The target is a single-stranded DNA-binding protein from Nitrospira, possibly just one domain of it. The site is a surface built mostly of beta strands, with a few adjoining loops, and the binder is a nanobody. Nothing here has been measured: all structures and effects on binding are computed predictions.

Target sequence: MTYAHVELVGRVATTPVCAAVGARRVTNLRVAIDRPIQATRPGHTPPLFLSVCIWDHALDHQLPSLTKGQTVKVTGRLDTRTSAHTGLTYTHVVTDHIELMPPEVHRRAA

Starting nanobody: QVQLVESGGGLVQAGGSLRLSCAASGYTDSVLLFGWFRQAPGKEREGVAAMRAFLGKILYADSVKGRFTISRDKGKNTVYLQMDSLKPEDTATYYCAAIAVESPDSIKIHWGQGTQVTVSS

A model of the two together, with the target as the first chain:
């Protein structure tokens, strides 16, 4: 048996969209993860964007306060889908656990 | 843009069945979740079934579990709601919904126009 399990830390890039189905909820959002600048190609490297799907049991009740710009740690299963129409591959995380990370606090330059 | 068109509503006696269809068009590859919602007069819109576009995981509201079945065709451009053992309290306008990625930093809900289901006692 093979599978992919991941842990990521990134910024909430979208206002989360929650669909309530009876007493159950599913939340979809995108997470942005910054990439380091390569020494041989200076300039801005765009973030990785991943879709994150959170089923009701993976949400702590405190997570209804998730907003764009917050930093989160997400653990879960990595999965992909290739569009039959475009051939593009879409990558997402089916969340096992998500938690808010404290915002990074700027300190004086070292 | 994703566009959604529902069909298959109508009048049915209690205990009967209906099958709703939702034809999805436009850029459907960006859809993360399909859902069926309903709204009765004087009530808030409520979700009755949802299906993840990836891996096919499904949720049902307790009030319809065992009676309603959400499904998707082989091409994944049509979503269905099979409604069996219908009750008068199932009377509502039924809406198809899709949650879709619009840009790297934008997700939106798209709604169909709705189809009326009336269950007589």
């Amino acid at each position: 048996m093979t599978y992919a399990h991941v842990e990521l830390v990134g910024r909430v890039a979208t206002t989360p969209v929650c669909a309530a189905v009876g007493a159950r909820r599913v939340t979809n959002l995108r997470v942005a993860i910054d990439r380091p600048i390569q020494a041989t190609r200076p300039g801005h490297t765009p973030p990785l964007f991943l879709s994150v799907c959170i089923w009701d049991h993976a949400l702590d009740h405190q997570l209804p306060s998730l907003t764009k710009g917050q930093t989160v740690k997400v653990t879960g299963r990595l999965d992909t889908r290739t569009s039959a129409h475009t051939g593009l591959t879409y990558t997402h995380v089916v969340t096992d656990h998500i938690e808010l990370m404290p915002p990074e606090v700027h300190r004086r330059a070292a | 843009q994703v566009q959604l068109v529902e069909s298959g509503g109508g009048l049915v006696q209690a205990g009967g069945s209906l099958r709703l269809s939702c034809a999805a068009s436009g850029y459907t590859d960006s859809v993360l979740l399909f859902g069926w919602f309903r709204q009765a007069p004087g009530k808030e819109r409520e979700g009755v079934a949802a299906m993840r576009a990836f891996l096919g995981k499904i949720l049902y509201a307790d009030s319809v579990k065992g009676r309603f079945t959400i499904s998707r065709d082989k091409g994944k451009n049509t979503v269905y709601l099979q409604m069996d053992s219908l009750k008068p309290e199932d009377t509502a306008t039924y809406y198809c919904a899709a949650i879709a990625v619009e840009s790297p930093d934008s997700i939106k809900i798209h709604w169909g126009q709705g189809t009326q289901v009336t269950v007589s006692s």

Residues are numbered sequentially along each chain, not by an antibody scheme. Every mutation is in the nanobody, and each mutant is made from, and compared with, the best design so far.

## Mutant 1: I107F

Does I107F, in CDR3, sacrifice binding strength?

Prediction: Yes, a great deal. Ile107 rests against the target's Val17, Asn28, Leu29 and Arg30, but with phenylalanine there, no reliable complex emerges. A rigid aromatic ring is probably too bulky for this spot.

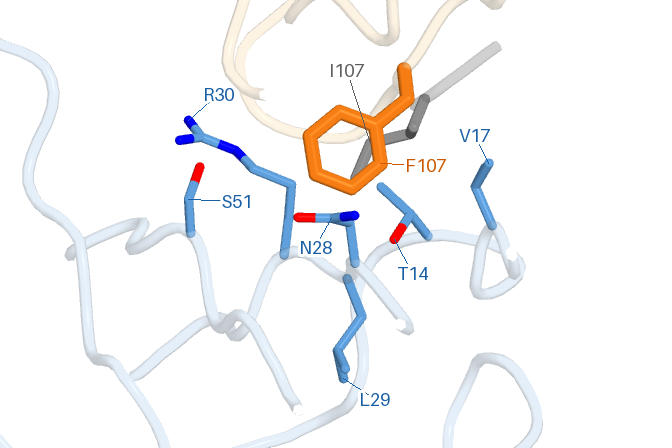
I107F beside target Val17, Asn28, Leu29 and Arg30, with the old side chain gray, the new one orange and target residues blue. Each close-up shows one of several predicted models, with close polar atoms joined by dashes; some don't hold up in repeat predictions, and the text doesn't count them.

## Mutant 2: D29G

Would D29G, in CDR1, tighten or loosen the grip on the target?

Prediction: Loosen it sharply. Asp29 hydrogen-bonds to target Ser83 and touches Tyr90, whereas the mutant has no dependable placement. Glycine removes the bonding side chain and may also make the loop floppier.

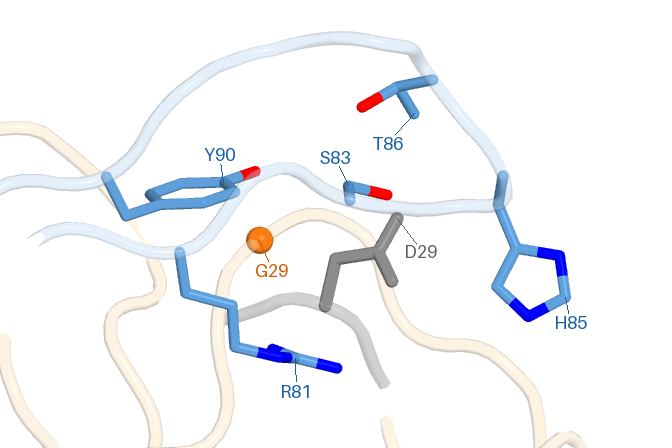
D29G overlaid on the earlier complex, near target Ser83 and Tyr90.

## Mutant 3: Y27F

Is binding increased, decreased or unchanged by Y27F, in CDR1?

Prediction: Essentially unchanged. Tyr27 has no stable contact, while Phe27 leans on target His85. Elsewhere, a backbone hydrogen bond between framework Gly47 and target Gly22 disappears. The tyrosine hydroxyl seems to matter little, and the mutation is not kept.

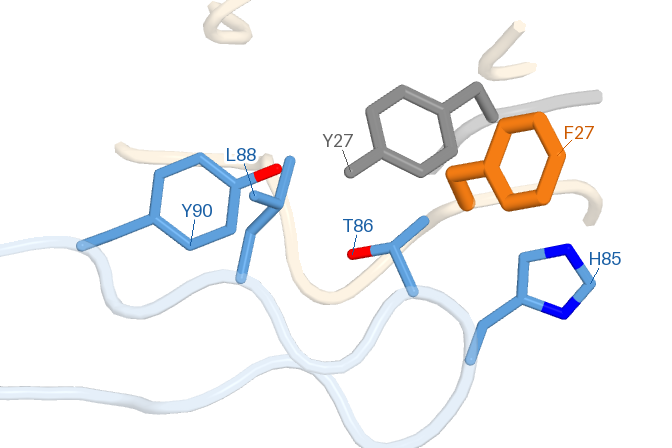
Y27F near target His85, Thr86, Leu88 and Tyr90.

## Mutant 4: I99F

With I99F, in CDR3, does binding drop?

Prediction: Yes, steeply. Ile99 sits against target Val17 and Asn28, and the phenylalanine version cannot be placed with confidence. As at position 107, the space beside Val17 appears too tight for a ring.

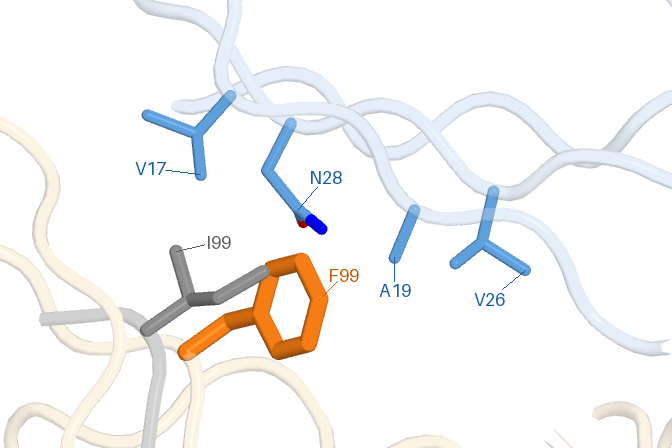
I99F among target Val17, Ala19, Val26 and Asn28.

## Mutant 5: P104A

Does P104A, in CDR3, cost binding strength?

Prediction: No, strength is about preserved. Like proline, alanine touches target Phe49 and hydrogen-bonds through its backbone to target Arg30. Neither contact seems to need the proline ring. With no clear gain, Pro104 stays.

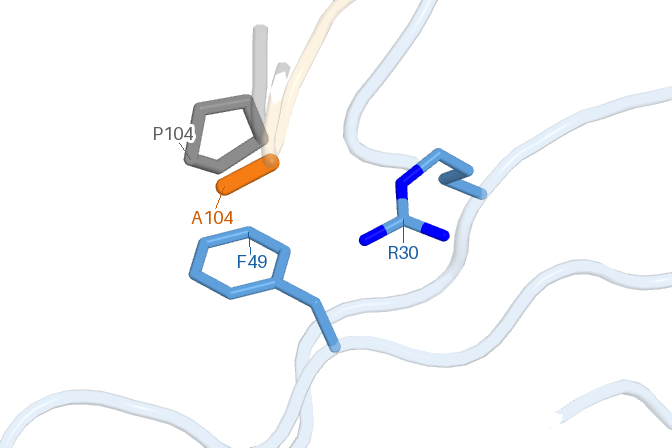
P104A next to target Arg30 and Phe49.

## Mutant 6: I107L

Would I107L make the grip tighter or looser?

Prediction: Tighter. Leucine keeps isoleucine's contacts with target Val17, Asn28, Leu29 and Arg30 and also reaches Thr14, although the bond from framework Gly47 to target Gly22 is lost. Leucine is the same size but branches farther from the backbone, which likely suits the site better. This becomes the best design so far.

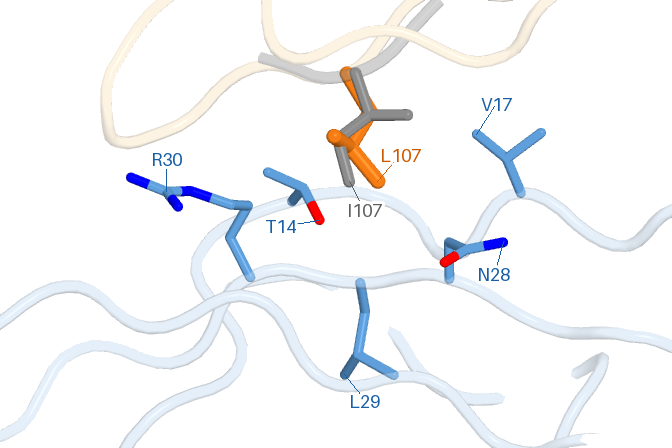
I107L with target Thr14, Val17, Asn28, Leu29 and Arg30.

## Mutant 7: I99T

How would you classify binding after I99T: increased, decreased or unchanged?

Prediction: Greatly decreased. Ile99 now lies against target Val17, and threonine yields no trustworthy complex. A smaller, more polar side chain may cover that valine too poorly, at least in this version of the nanobody.

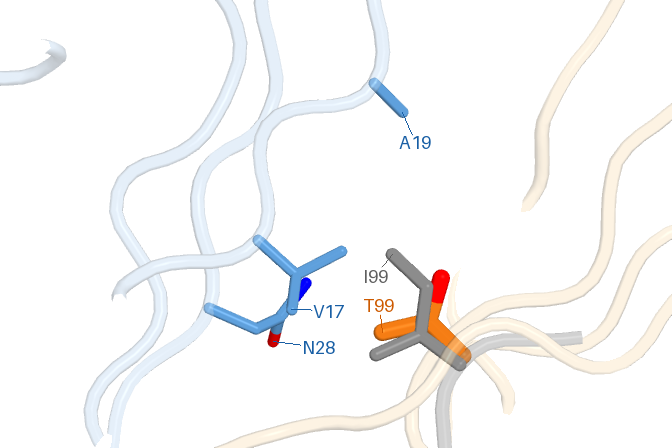
I99T superimposed on the earlier complex, by target Val17, Ala19 and Asn28.

## Mutant 8: K57E/I58T/I99T

Consider K57E/I58T/I99T, spanning CDR2 and CDR3: does binding fall?

Prediction: No, it climbs. Glu57 stays against target Trp55, as lysine did, and adds a salt bridge to target Arg77. Position 58 only grazes that tryptophan before and after, and Thr99 still meets target Val17. The bond from Gly47 to target Gly22 returns, and the nanobody's Phe54 touches target Tyr90.

The salt bridge is a plausible contributor, but the two CDR2 mutations are not tested apart. Since I99T alone fared badly, its effect evidently depends on context. All three are carried forward.

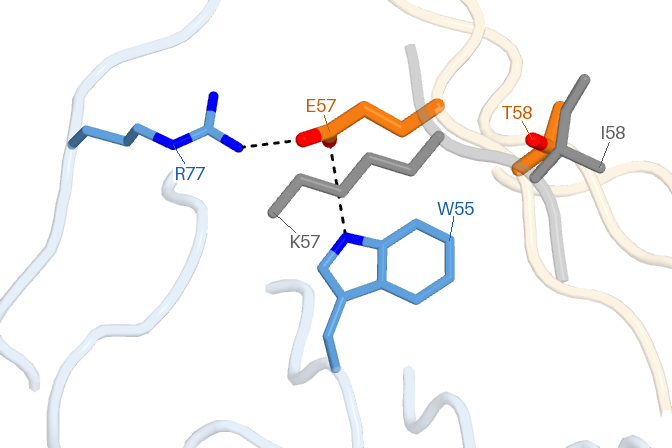
K57E/I58T beside target Trp55 and Arg77.

## Mutant 9: A50T/R52K/P104V

Is binding strength sacrificed by A50T/R52K/P104V, in CDR2 and CDR3?

Prediction: Yes, heavily. Beforehand, Ala50 brushes target Val21, and Pro104 meets target Arg30 and Phe49. Arg52 lies on target Trp55 and forms a salt bridge with Asp79, close to the like-charged Arg77. The mutant finds no convincing binding arrangement, so no single mutation can be blamed.

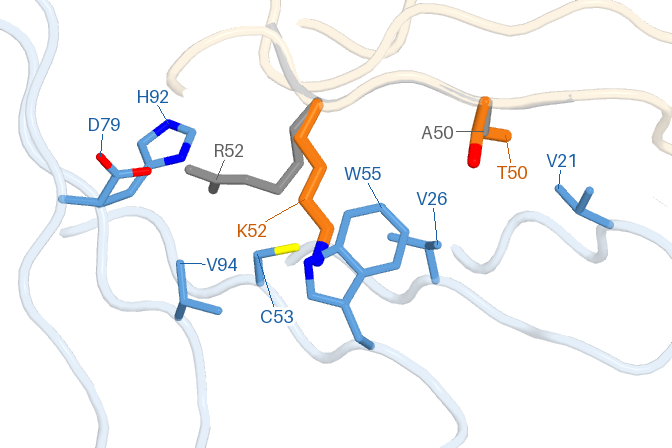
A50T/R52K laid over the earlier complex, near target Val21, Trp55 and Asp79.

## Mutant 10: L59G

Would L59G, in CDR2, firm up or weaken the hold?

Prediction: Weaken it severely. Leu59 nestles against target Arg24 and Trp55, and with glycine the complex becomes uncertain. Removing the side chain presumably leaves both uncovered and may loosen the nanobody's own backbone.

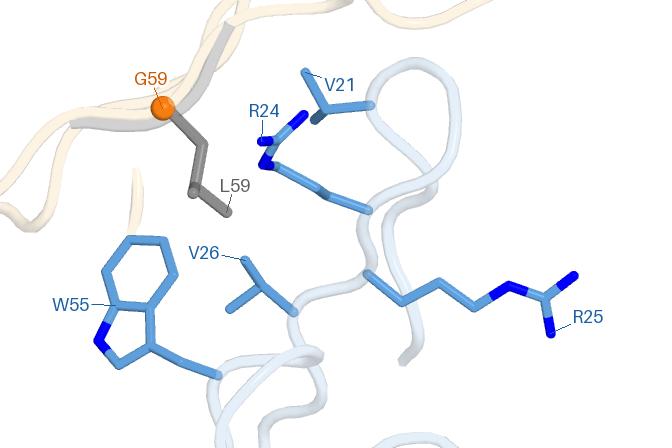
L59G overlaid on the earlier complex, with target Val21, Arg24 and Trp55.

## Mutant 11: R52D

Does R52D leave binding increased, decreased or unchanged?

Prediction: Increased. Aspartate gives up arginine's salt bridge to target Asp79, but keeps the Trp55 contact, hydrogen-bonds to His92 and removes a positive charge from beside Arg77. The nanobody's Leu55, Thr99 and Val101 also gain contacts with target Val94, Asn28 and Tyr90, respectively. Less repulsion and a closer fit apparently outweigh the lost bridge. R52D joins the best design so far.

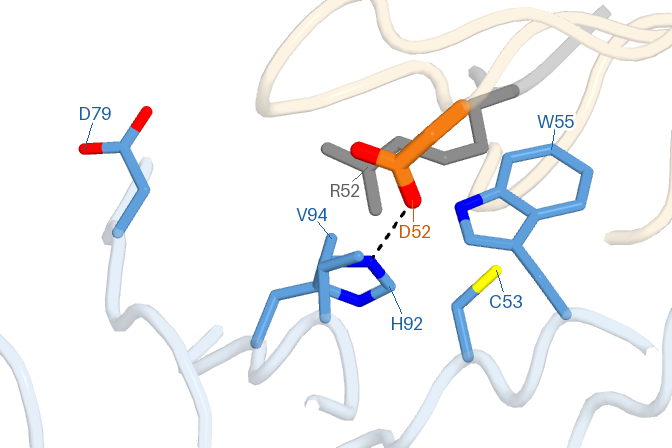
R52D among target Trp55, Asp79, His92 and Val94.

## Mutant 12: L59P

Now judge L59P: does binding drop?

Prediction: Yes, a long way. Proline touches target Val21, Arg24 and Trp55 just as leucine does, so the local contacts do not explain it. Elsewhere, Glu57 gains a salt bridge to target Arg24, but hydrogen bonds from Asp52 to target His92 and from Gly47 to target Gly22 vanish. Proline's constrained backbone may distort CDR2.

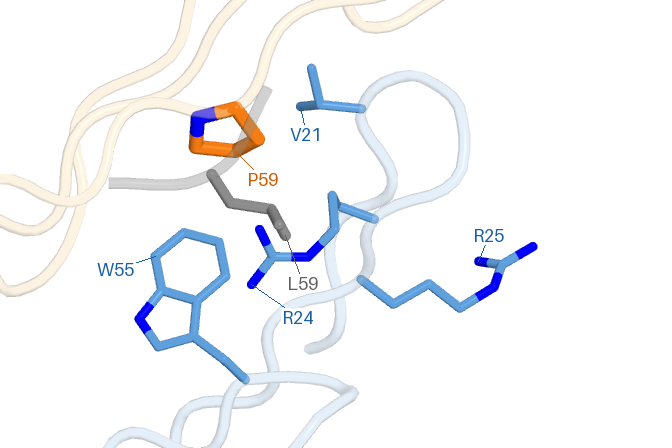
L59P against target Val21, Arg24 and Trp55.

## Mutant 13: T99I/P104A/K108A

Does T99I/P104A/K108A, all in CDR3, give up binding strength?

Prediction: No, it stays about level. Ile99 meets target Val17 and Asn28 as threonine does, Ala104 keeps proline's contacts with target Arg30 and Phe49, and position 108 has no lasting contact either way. Asp52 no longer rests against target His92. Either residue now seems acceptable at position 99, and the set is not adopted.

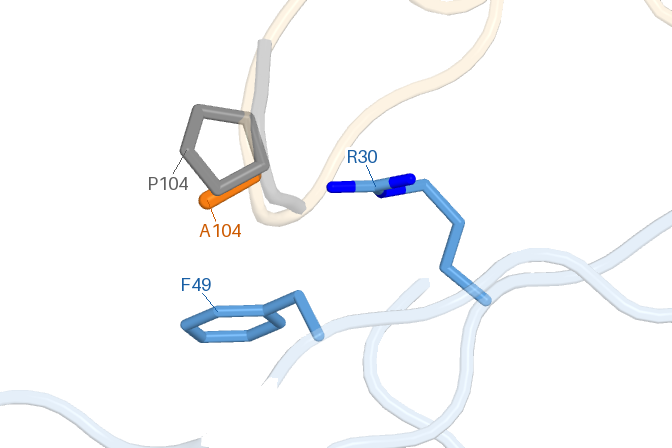
P104A alongside target Arg30 and Phe49.

## Mutant 14: D52S/F54L/L107V

Would D52S/F54L/L107V, in CDR2 and CDR3, tighten or loosen the grip?

Prediction: Loosen it greatly. Ser52 keeps target Trp55 but loses His92. Leu54 retains target Asp79, Arg81 and His92 but misses Thr80 and Tyr90, which phenylalanine reaches. Val107 lets go of target Asn28 and Leu29. The backbone bond from Ala53 to target Arg81 also goes. Each side chain shrinks and loses contacts, so the cost may be shared.

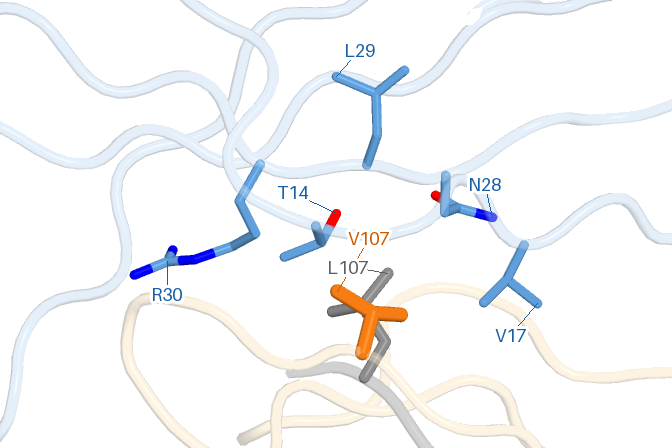
L107V near target Thr14, Val17, Asn28, Leu29 and Arg30.

## Mutant 15: L32Y/D52N/V101I

With L32Y/D52N/V101I, one mutation in each CDR, is binding increased, decreased or unchanged?

Prediction: Much decreased. Tyr32 keeps leucine's contacts with target Ser51 and His92, adds Asn28 and hydrogen-bonds to Arg30. Asn52 still bonds to target His92 but leaves Trp55, and Ile101, like valine, touches target Arg30 and Tyr90. The contacts alone hardly explain so large a fall. Crowding by tyrosine or the loss of aspartate's charge could be responsible.

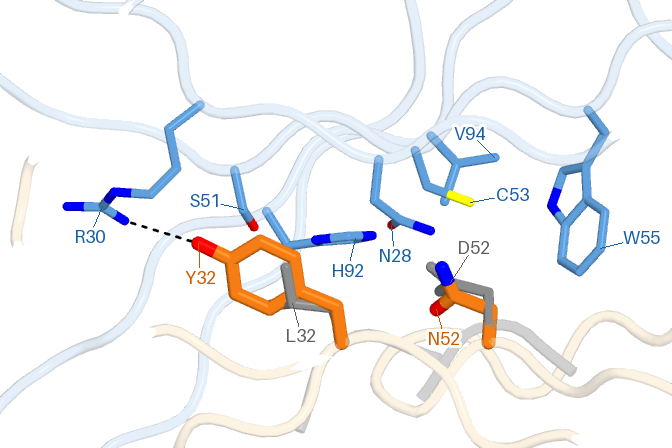
L32Y/D52N with target Asn28, Arg30, Ser51, Trp55 and His92.

## Mutant 16: E57R

Does binding decline with E57R?

Prediction: Yes, it drops. Arginine still lies on target Trp55 but loses glutamate's hydrogen bond to it and the salt bridge to target Arg77. CDR1 also sheds contacts with target Ser51, Ser83 and Tyr90. This lone charge reversal supports the idea that Arg77 favors an acidic neighbor.

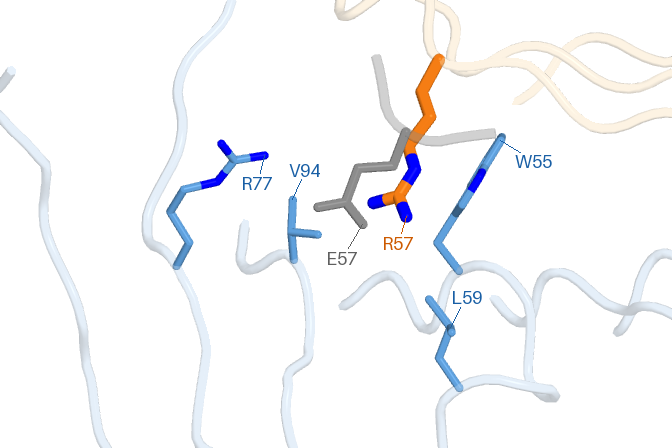
E57R next to target Trp55 and Arg77.

## Mutant 17: L59E

Does L59E sacrifice binding strength?

Prediction: No, strength is roughly preserved. Glutamate keeps leucine's contacts with target Val21, Arg24 and Trp55, adding a salt bridge to Arg24 and a hydrogen bond to target His57. The cost of taking its charge partly out of water may cancel those gains. Leu59 stays.

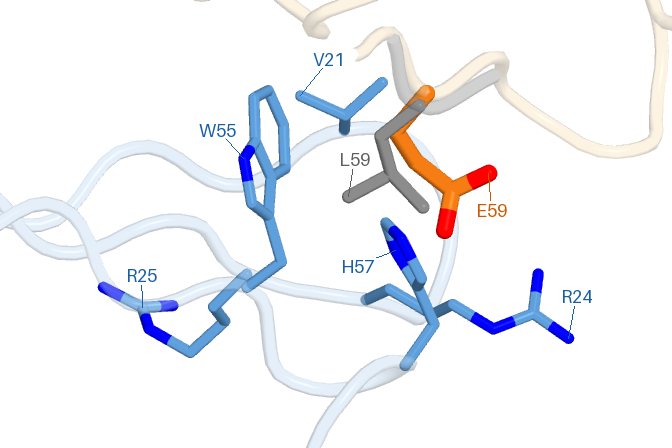
L59E among target Val21, Arg24, Trp55 and His57.

## The resulting design

The best design overall is mutant 11, carrying R52D/K57E/I58T/I99T/I107L. It is predicted to bind far better than the starting nanobody, with a confidently modelled interface.

Final nanobody: QVQLVESGGGLVQAGGSLRLSCAASGYTDSVLLFGWFRQAPGKEREGVAAMDAFLGETLYADSVKGRFTISRDKGKNTVYLQMDSLKPEDTATYYCAATAVESPDSLKIHWGQGTQVTVSS

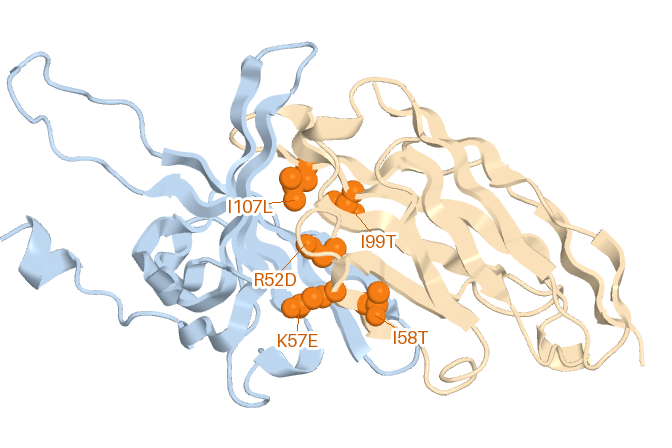
The whole final complex, with the target pale blue, the nanobody pale orange and side chains that differ from the start as orange spheres.

## What this target wants

In CDR2, the predictions favor acidic side chains around target Trp55: Asp52 bonding to target His92, and Glu57 pairing with target Arg77. Arginine does worse at either position. Position 59 appears to need an ordinary backbone and a side chain long enough to cover target Arg24 and Trp55, so leucine or glutamate serves, while glycine and proline are best avoided.

In CDR3, they favor medium-sized, non-aromatic side chains beside target Val17. Leucine is the best tried at position 107. Position 99 takes isoleucine, or threonine in the presence of K57E/I58T, and phenylalanine is disfavored at both positions. Position 104 bonds to target Arg30 through its backbone and accepts proline or alanine.

In CDR1, they favor keeping Asp29, with its hydrogen bond to target Ser83, over glycine. Leu32 and CDR2's Phe54, which both meet target His92, are also worth retaining, though they were changed only alongside other mutations. Throughout, the predictions favor matching shape and charge over simply adding contacts.